Interviewer: A histidine sits beside an arginine on a loop in the middle of this site. The target is a thioredoxin-like fold domain-containing protein from the Terrabacteria group, with this sequence: MTQRLIEVFTADCPLCHPTVQLVQELACPACEIQIWHLGADDATQGREQAAQYGIHRVPAVVVDGKLADCCQNQQPISRESLIQAGVGQG

The starting design is a 63-residue minibinder: GSAQERFFRAVDEILYRIQDADSREEIRAIVDAVGREAGFELKVFFLKSGEIIIVPERILPPN

Modelled complex:
């Protein structure tokens, strides 16, 4: 059984909370969710991880090592875009 | 999301404007100005790679 890794990059702000909530609601029970908190001055490792994915702002979602298309195109992060990225698939 | 759309558009404007910036100080000024105009307090982190990450710290009240 293949476990899906979902990485959520957040600053724990009102702009990020709806995205975190959607990922948690959509993720399958076997999915692993890793939350990267980028807002603290000492969160250098998380920010370097984000940069490796080409992320320039939060919130952003990465599914199995691939940045979701909505995050690449500056589109609002929605239930539909997260599903298309594979968040709900287990 | 209407606030998320405003923020994402502000980020696009920032990324466009900083292409001509000559210093980190100028980049911070652009981030601050564009962010506040869109209704946000934004913070920028500069990475060793030369990349930046823009983080929304606060949503400003209307007006």
């Amino acid at each position: 059984m293949t476990q899906r890794l979902i990485e959520v990059f957040t600053a724990d702000c009102p702009l990020c909370h709806p995205t975190v909530q959607l990922v948690q609601e959509l993720a399958c029970p076997a999915c692993e969710i890793q939350i990267w908190h980028l807002g603290a001055d000492d969160a250098t490792q998380g920010r370097e991880q984000a940069a490796q994915y080409g992320i320039h702002r939060v919130p952003a979602v990465v599914v199995d090592g691939k940045l979701a298309d909505c995050c690449q195109n500056q589109q609002p992060i929605s239930r539909e875009s997260l599903i298309q990225a594979g968040v709900g698939q287990g | 999301g209407s606030a998320q759309e405003r923020f994402f558009r502000a980020v696009d404007e920032i990324l466009y404007r900083i292409q001509d910036a000559d210093s980190r100080e100028e980049i911070r000024a652009i981030v601050d100005a564009v962010g506040r105009e869109a209704g946000f307090e934004l913070k920028v982190f500069f990475l060793k790679s030369g990349e930046i990450i823009i983080v929304p710290e606060r949503i400003l009240p209307p007006n």

How does it meet that histidine?

Designer: The structures and every change in binding we discuss are computed predictions, not measurements. The binder's second strand forms backbone hydrogen bonds with that histidine, target H56, and with target V58. Its first helix lies against target R57 and the loop from Q74 to I77, while its first strand reaches target L15 and R47.

Interviewer: What does the binder mutant E5L+I52N do?

Designer: Predicted affinity is about the same, so the start remains the running best. Leucine touches target P76 as glutamate does. Position 52 bonds to target H56 through its backbone, which may explain why asparagine serves equally well.

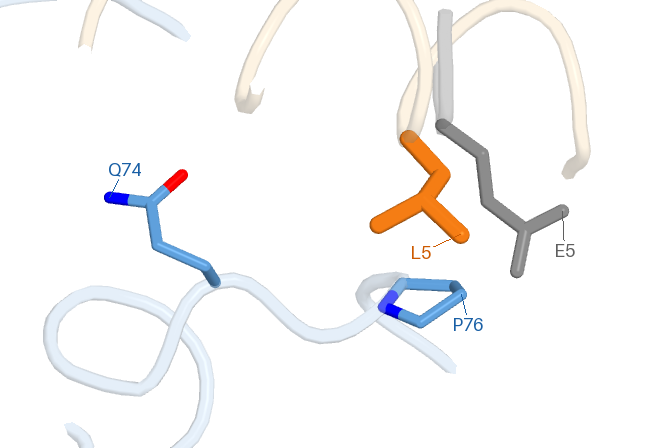
E5L near target Q74 and P76, with the old side chain gray, the new one orange and target residues blue. Dashes in these pictures mark polar contacts in a single prediction; only those that persist from model to model count as bonds in the text.

Interviewer: And V11W, in the first helix?

Designer: It lowers predicted affinity. Valine rests against target R57, and tryptophan reaches H56 as well, but binder I54 loses its backbone bond to target V58. The bulky ring may disturb the fit, although the previous mutant loses that bond without cost.

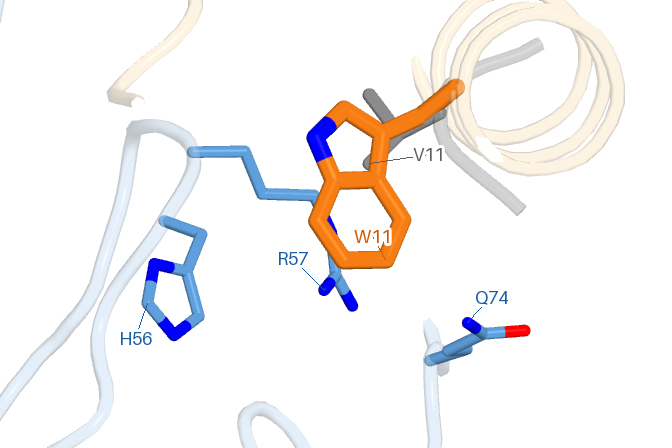
V11W beside target H56, R57 and Q74.

Interviewer: What about F7L+L47W+I54M?

Designer: Predicted affinity is lower. Position 7 keeps target L15 but loses R57, and position 47 trades target R47 for T44, E48 and A51. Methionine preserves the backbone bonds at 54. No single mutation can take the blame.

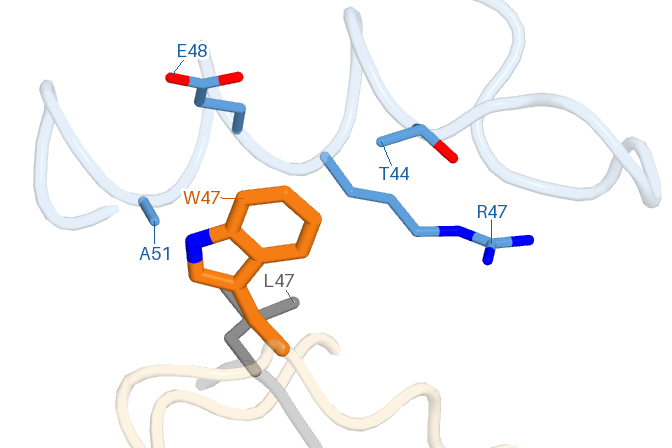
L47W among target T44, R47, E48 and A51.

Interviewer: How does F45G fare, in the first strand?

Designer: It comes out lower in predicted affinity. Phenylalanine lies against target G39 and R47, whereas glycine has no side chain to offer. Its flexibility may also loosen the strand.

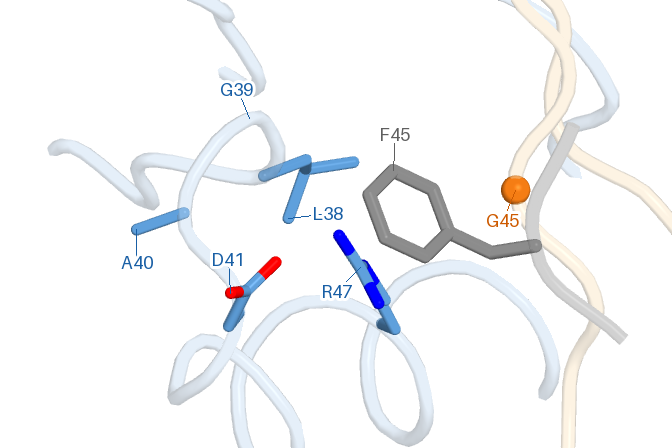
F45G with target L38, G39 and R47.

Interviewer: And D12R+F45I?

Designer: Predicted affinity is higher, making this the running best. Arginine, like aspartate, hydrogen-bonds to target Q74, but now to its backbone. Isoleucine keeps target R47 and exchanges G39 for the hydrophobic L38, a plausible match for a branched side chain that suits strands. The gain comes despite a lost salt bridge between binder K43 and target D41, and either mutation could be responsible.

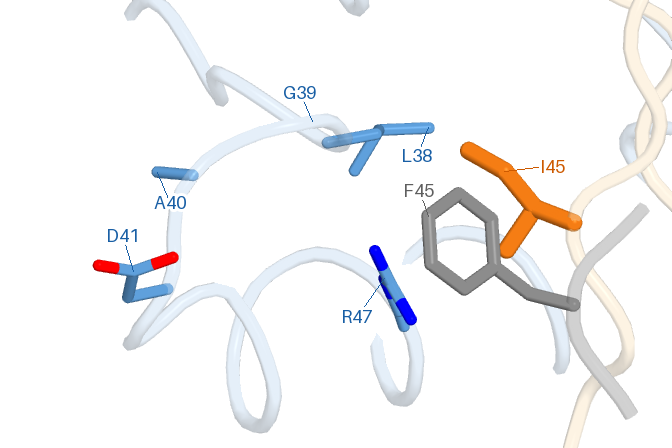
F45I with target L38, G39, D41 and R47.

Interviewer: What happens with I53W, in the second strand?

Designer: Predicted affinity is far lower. Isoleucine nestles among target L38, H56 and R57, and with tryptophan the binder cannot be placed reliably. That space is probably too tight for a double ring.

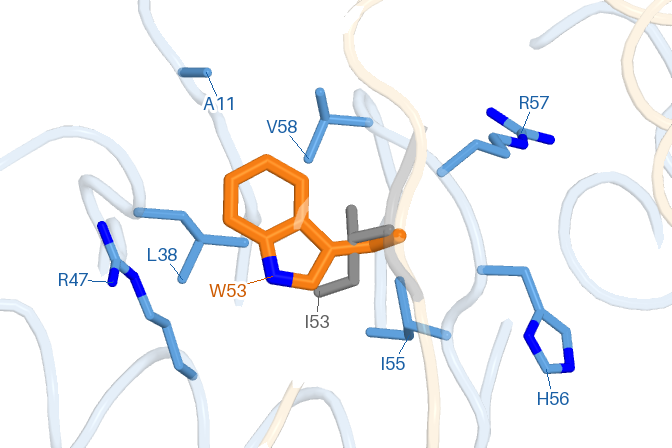
I53W amid target L38, H56 and R57.

Interviewer: And K48S+I53L+V55I?

Designer: Predicted affinity hardly moves, so none is carried forward. Serine gains a hydrogen bond to target E48, which lysine only grazes. Leucine keeps the contacts at 53 and adds target I55, while binder position 55 still meets target A11 and V58. Binder I45 loses target L38, perhaps offsetting the gains.

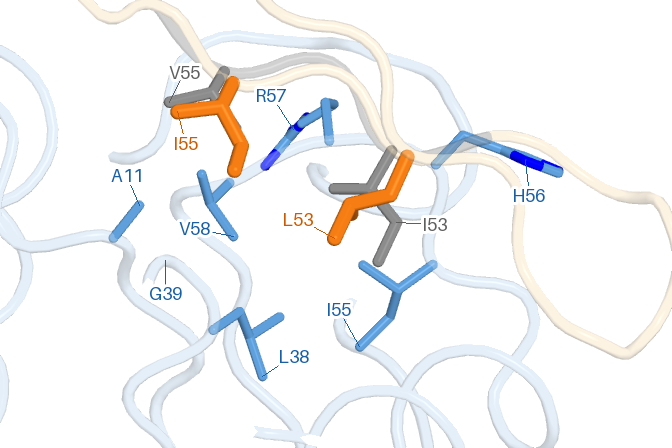
I53L+V55I with target A11, L38, H56 and V58.

Interviewer: What does I53V+E57G give?

Designer: Lower predicted affinity. The shorter valine holds target H56 and R57 but no longer reaches L38, and glycine gives up a faint contact with target P14. An underfilled space at 53 or a floppier strand could each account for it.

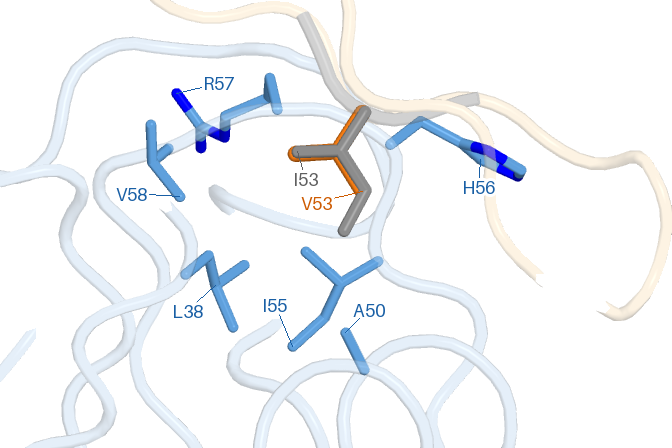
I53V near target L38, H56 and R57.

Interviewer: How about F7K+I45W+P56I?

Designer: Predicted affinity drops sharply, and no dependable complex emerges. In the running best, binder F7 and P56 both touch target L15, and binder I45 touches L38. Charge or extra bulk may be unwelcome against these leucines, but the effects cannot be separated.

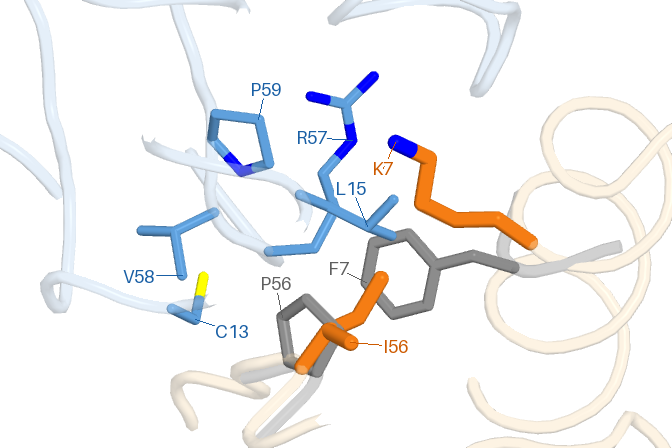
P56I+F7K overlaid on the earlier design's pose, with target C13, L15, R57 and V58.

Interviewer: And F40K+E51T+I52H?

Designer: This mutant has lower predicted affinity. Positions 51 and 52 stay with target H56, but lysine loses the phenylalanine's contact with target L15, and binder I53 slips off target L38. Reduced hydrophobic contact is a plausible cause.

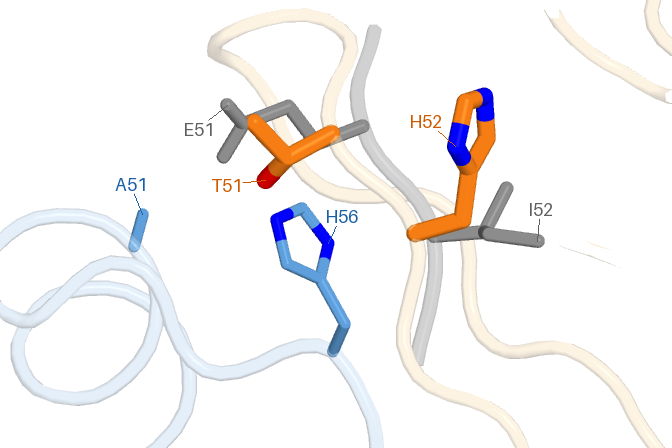
I52H+E51T beside target A51 and H56.

Interviewer: What comes of K48N+P56M+R58I?

Designer: Much lower predicted affinity, with the binder's placement left uncertain. Binder K48 and R58 only skim the target, whereas P56 fits against target C13, L15 and V58. That makes losing the compact, rigid proline the likeliest cause, though it is not isolated.

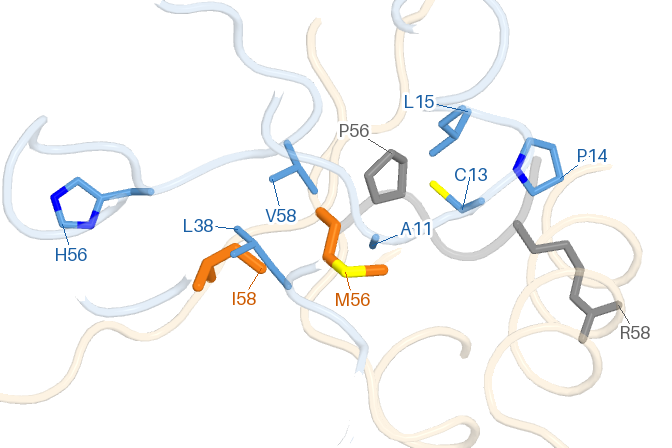
P56M+R58I near target C13, P14, L15 and V58.

Interviewer: And E5W+V11D+I45Q?

Designer: Predicted affinity is again far lower, and there is no trustworthy arrangement to inspect. Binder E5 is peripheral, but V11 leans on target R57 and Q74, and I45 on target L38 and R47. Polar replacements may be costly to bury there, even beside an arginine.

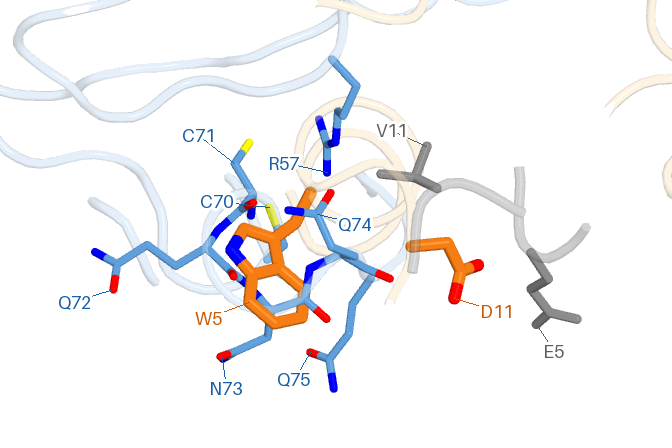
V11D+E5W overlaid on the earlier design's pose, with target R57, Q74 and Q75.

Interviewer: What does E51H do, in the second strand?

Designer: It raises predicted affinity and joins the running best. Glutamate touches only target H56. Histidine keeps that contact, adds target A51 and G54, and hydrogen-bonds to the backbone of target I55. A ring that can both lie flat and donate a hydrogen bond seems well suited to this loop.

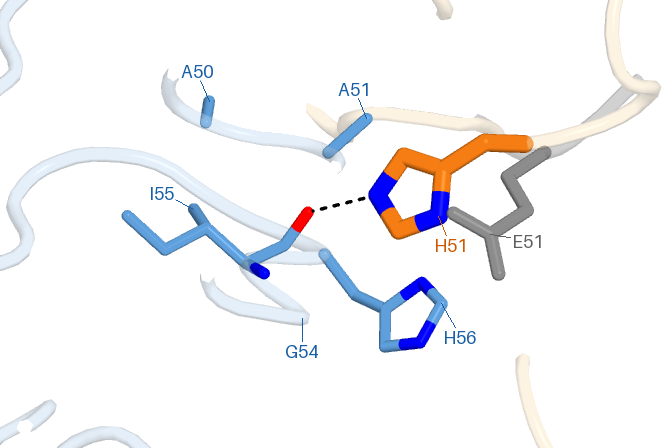
E51H with target A51, G54, I55 and H56.

Interviewer: And I53K+P56M+E57V?

Designer: Predicted affinity falls a long way, and the binder finds no convincing position. Lysine would bring a charge beside target L38, while methionine replaces the proline against target C13, L15 and V58. Either seems more damaging than losing binder E57's glancing contact with target P14.

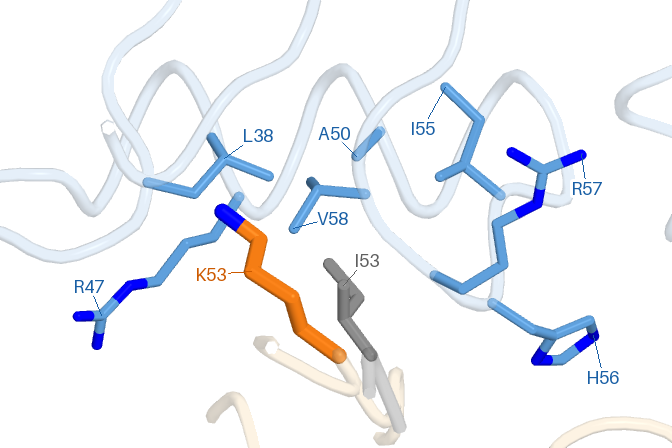
I53K overlaid on the earlier design's pose, with target L38, H56 and R57.

Interviewer: How does R12K+E57Q compare?

Designer: Predicted affinity is essentially unchanged, and the running best stands. Lysine stays against target Q74 without arginine's hydrogen bond, suggesting that bond is dispensable. Glutamine merely brushes target C13 and P14.

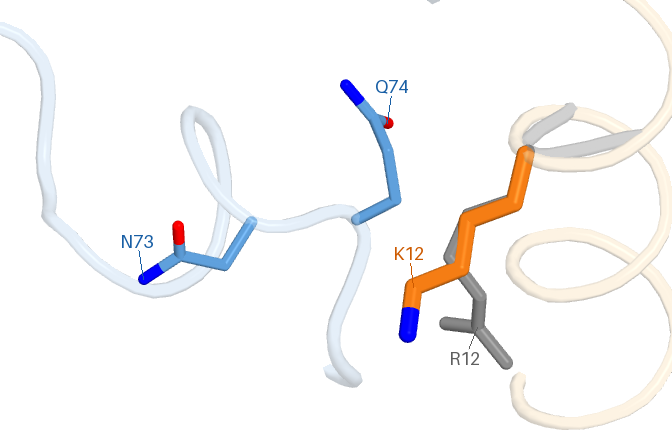
R12K beside target N73 and Q74.

Interviewer: What about E5V+L15Q+F40D?

Designer: The result is far lower predicted affinity, without a reliable docking. In the running best, binder L15 covers target H56 and Q74, and binder F40 meets the target's own L15. Making both polar probably matters more than the change at 5, which scarcely reaches target P76.

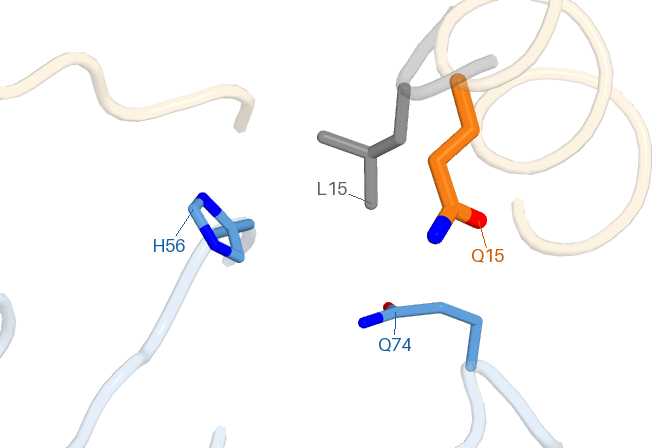
Binder L15Q overlaid on the earlier design's pose, with target H56 and Q74.

Interviewer: And F8V+K43E+V55I?

Designer: Predicted affinity is far higher, and all three enter the running best. Valine keeps target Q74, Q75 and P76 but gives up R57, and binder Q4 now settles against target I77. Position 43 has no lasting contact before or after, and 55 keeps target A11 and V58. These contacts don't explain so large a gain. A smaller residue at 8 may let the helix seat better, or glutamate may suit the charge of target R47 from a distance.

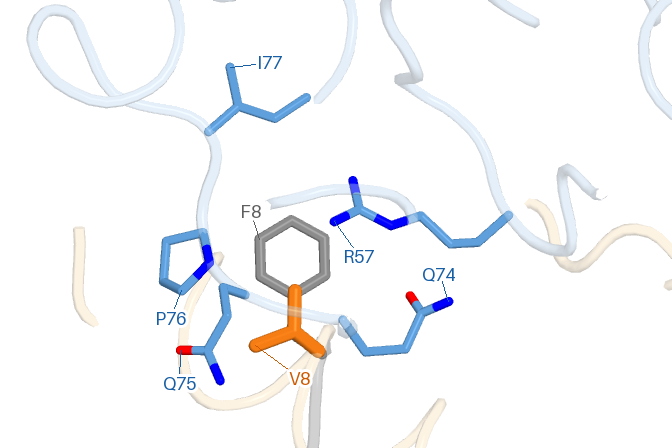
F8V with target R57 and Q74 through I77.

Interviewer: What does Q4V do, near the start of that helix?

Designer: It leaves predicted affinity about level and is not kept. Valine retains target P76 but loses glutamine's contact with target I77, including a hydrogen bond to its backbone. That bond, perhaps exposed to competing water, appears to add little.

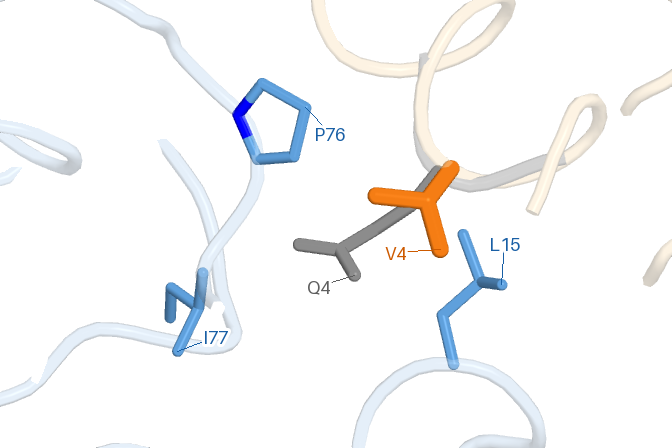
Q4V near target L15, P76 and I77.

Interviewer: And V11Q+I45W+L47E?

Designer: Predicted affinity is much lower. Glutamine adds a hydrogen bond to target R57, tryptophan adds target G39, and glutamate adds target A51, all keeping their old partners. However, binder I53 loses target L38 and binder I54 loses its close contact with target R57. The new contacts may come at the expense of the central strand's fit.

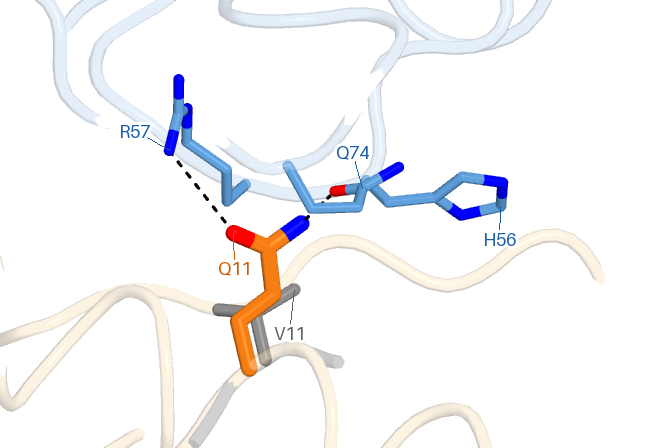
V11Q beside target H56, R57 and Q74.

Interviewer: Which design comes out best overall?

Designer: The one carrying F8V+D12R+K43E+F45I+E51H+V55I, with far higher predicted affinity than the start and a confidently modelled interface: GSAQERFVRAVREILYRIQDADSREEIRAIVDAVGREAGFELEVIFLKSGHIIIIPERILPPN

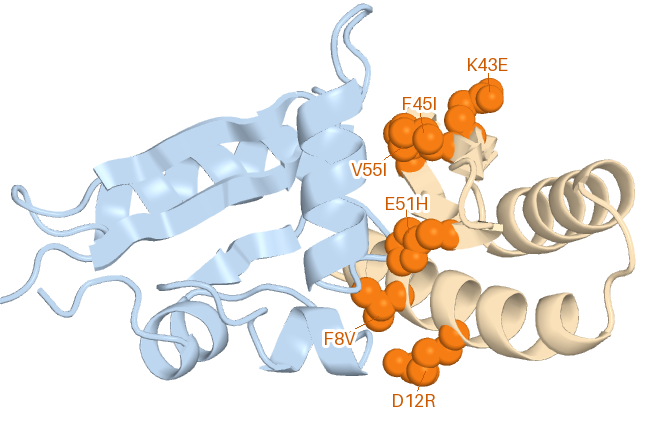
The final complex, with the target pale blue, the binder pale orange and side chains that differ from the start as orange spheres.

Interviewer: So what does this target want from a binder?

Designer: The predictions favor a strand whose backbone, at binder positions 52 and 54, pairs with target H56 and V58. Along it they favor histidine at 51, the only gain traced to a single mutation, and isoleucine or leucine at 53, long enough to reach target L38. Valine or isoleucine fits at 55, followed by proline against target C13 and L15.

Around that strand, they favor hydrophobic side chains on the binder: phenylalanines at 7 and 40 over target L15, valines at 8 and 11, leucine at 15, and isoleucine at 45. Arginine or lysine serves at 12 beside target Q74. The best design also has glutamate at 43, though its share is unknown.

They disfavor tryptophan at 11 or 53 and glycine at 45. Mutants that replace binder P56 or make the hydrophobic contacts polar also have lower predicted affinity, although that evidence comes from combined mutations. A snug fit appears to count for more than simply adding hydrogen bonds.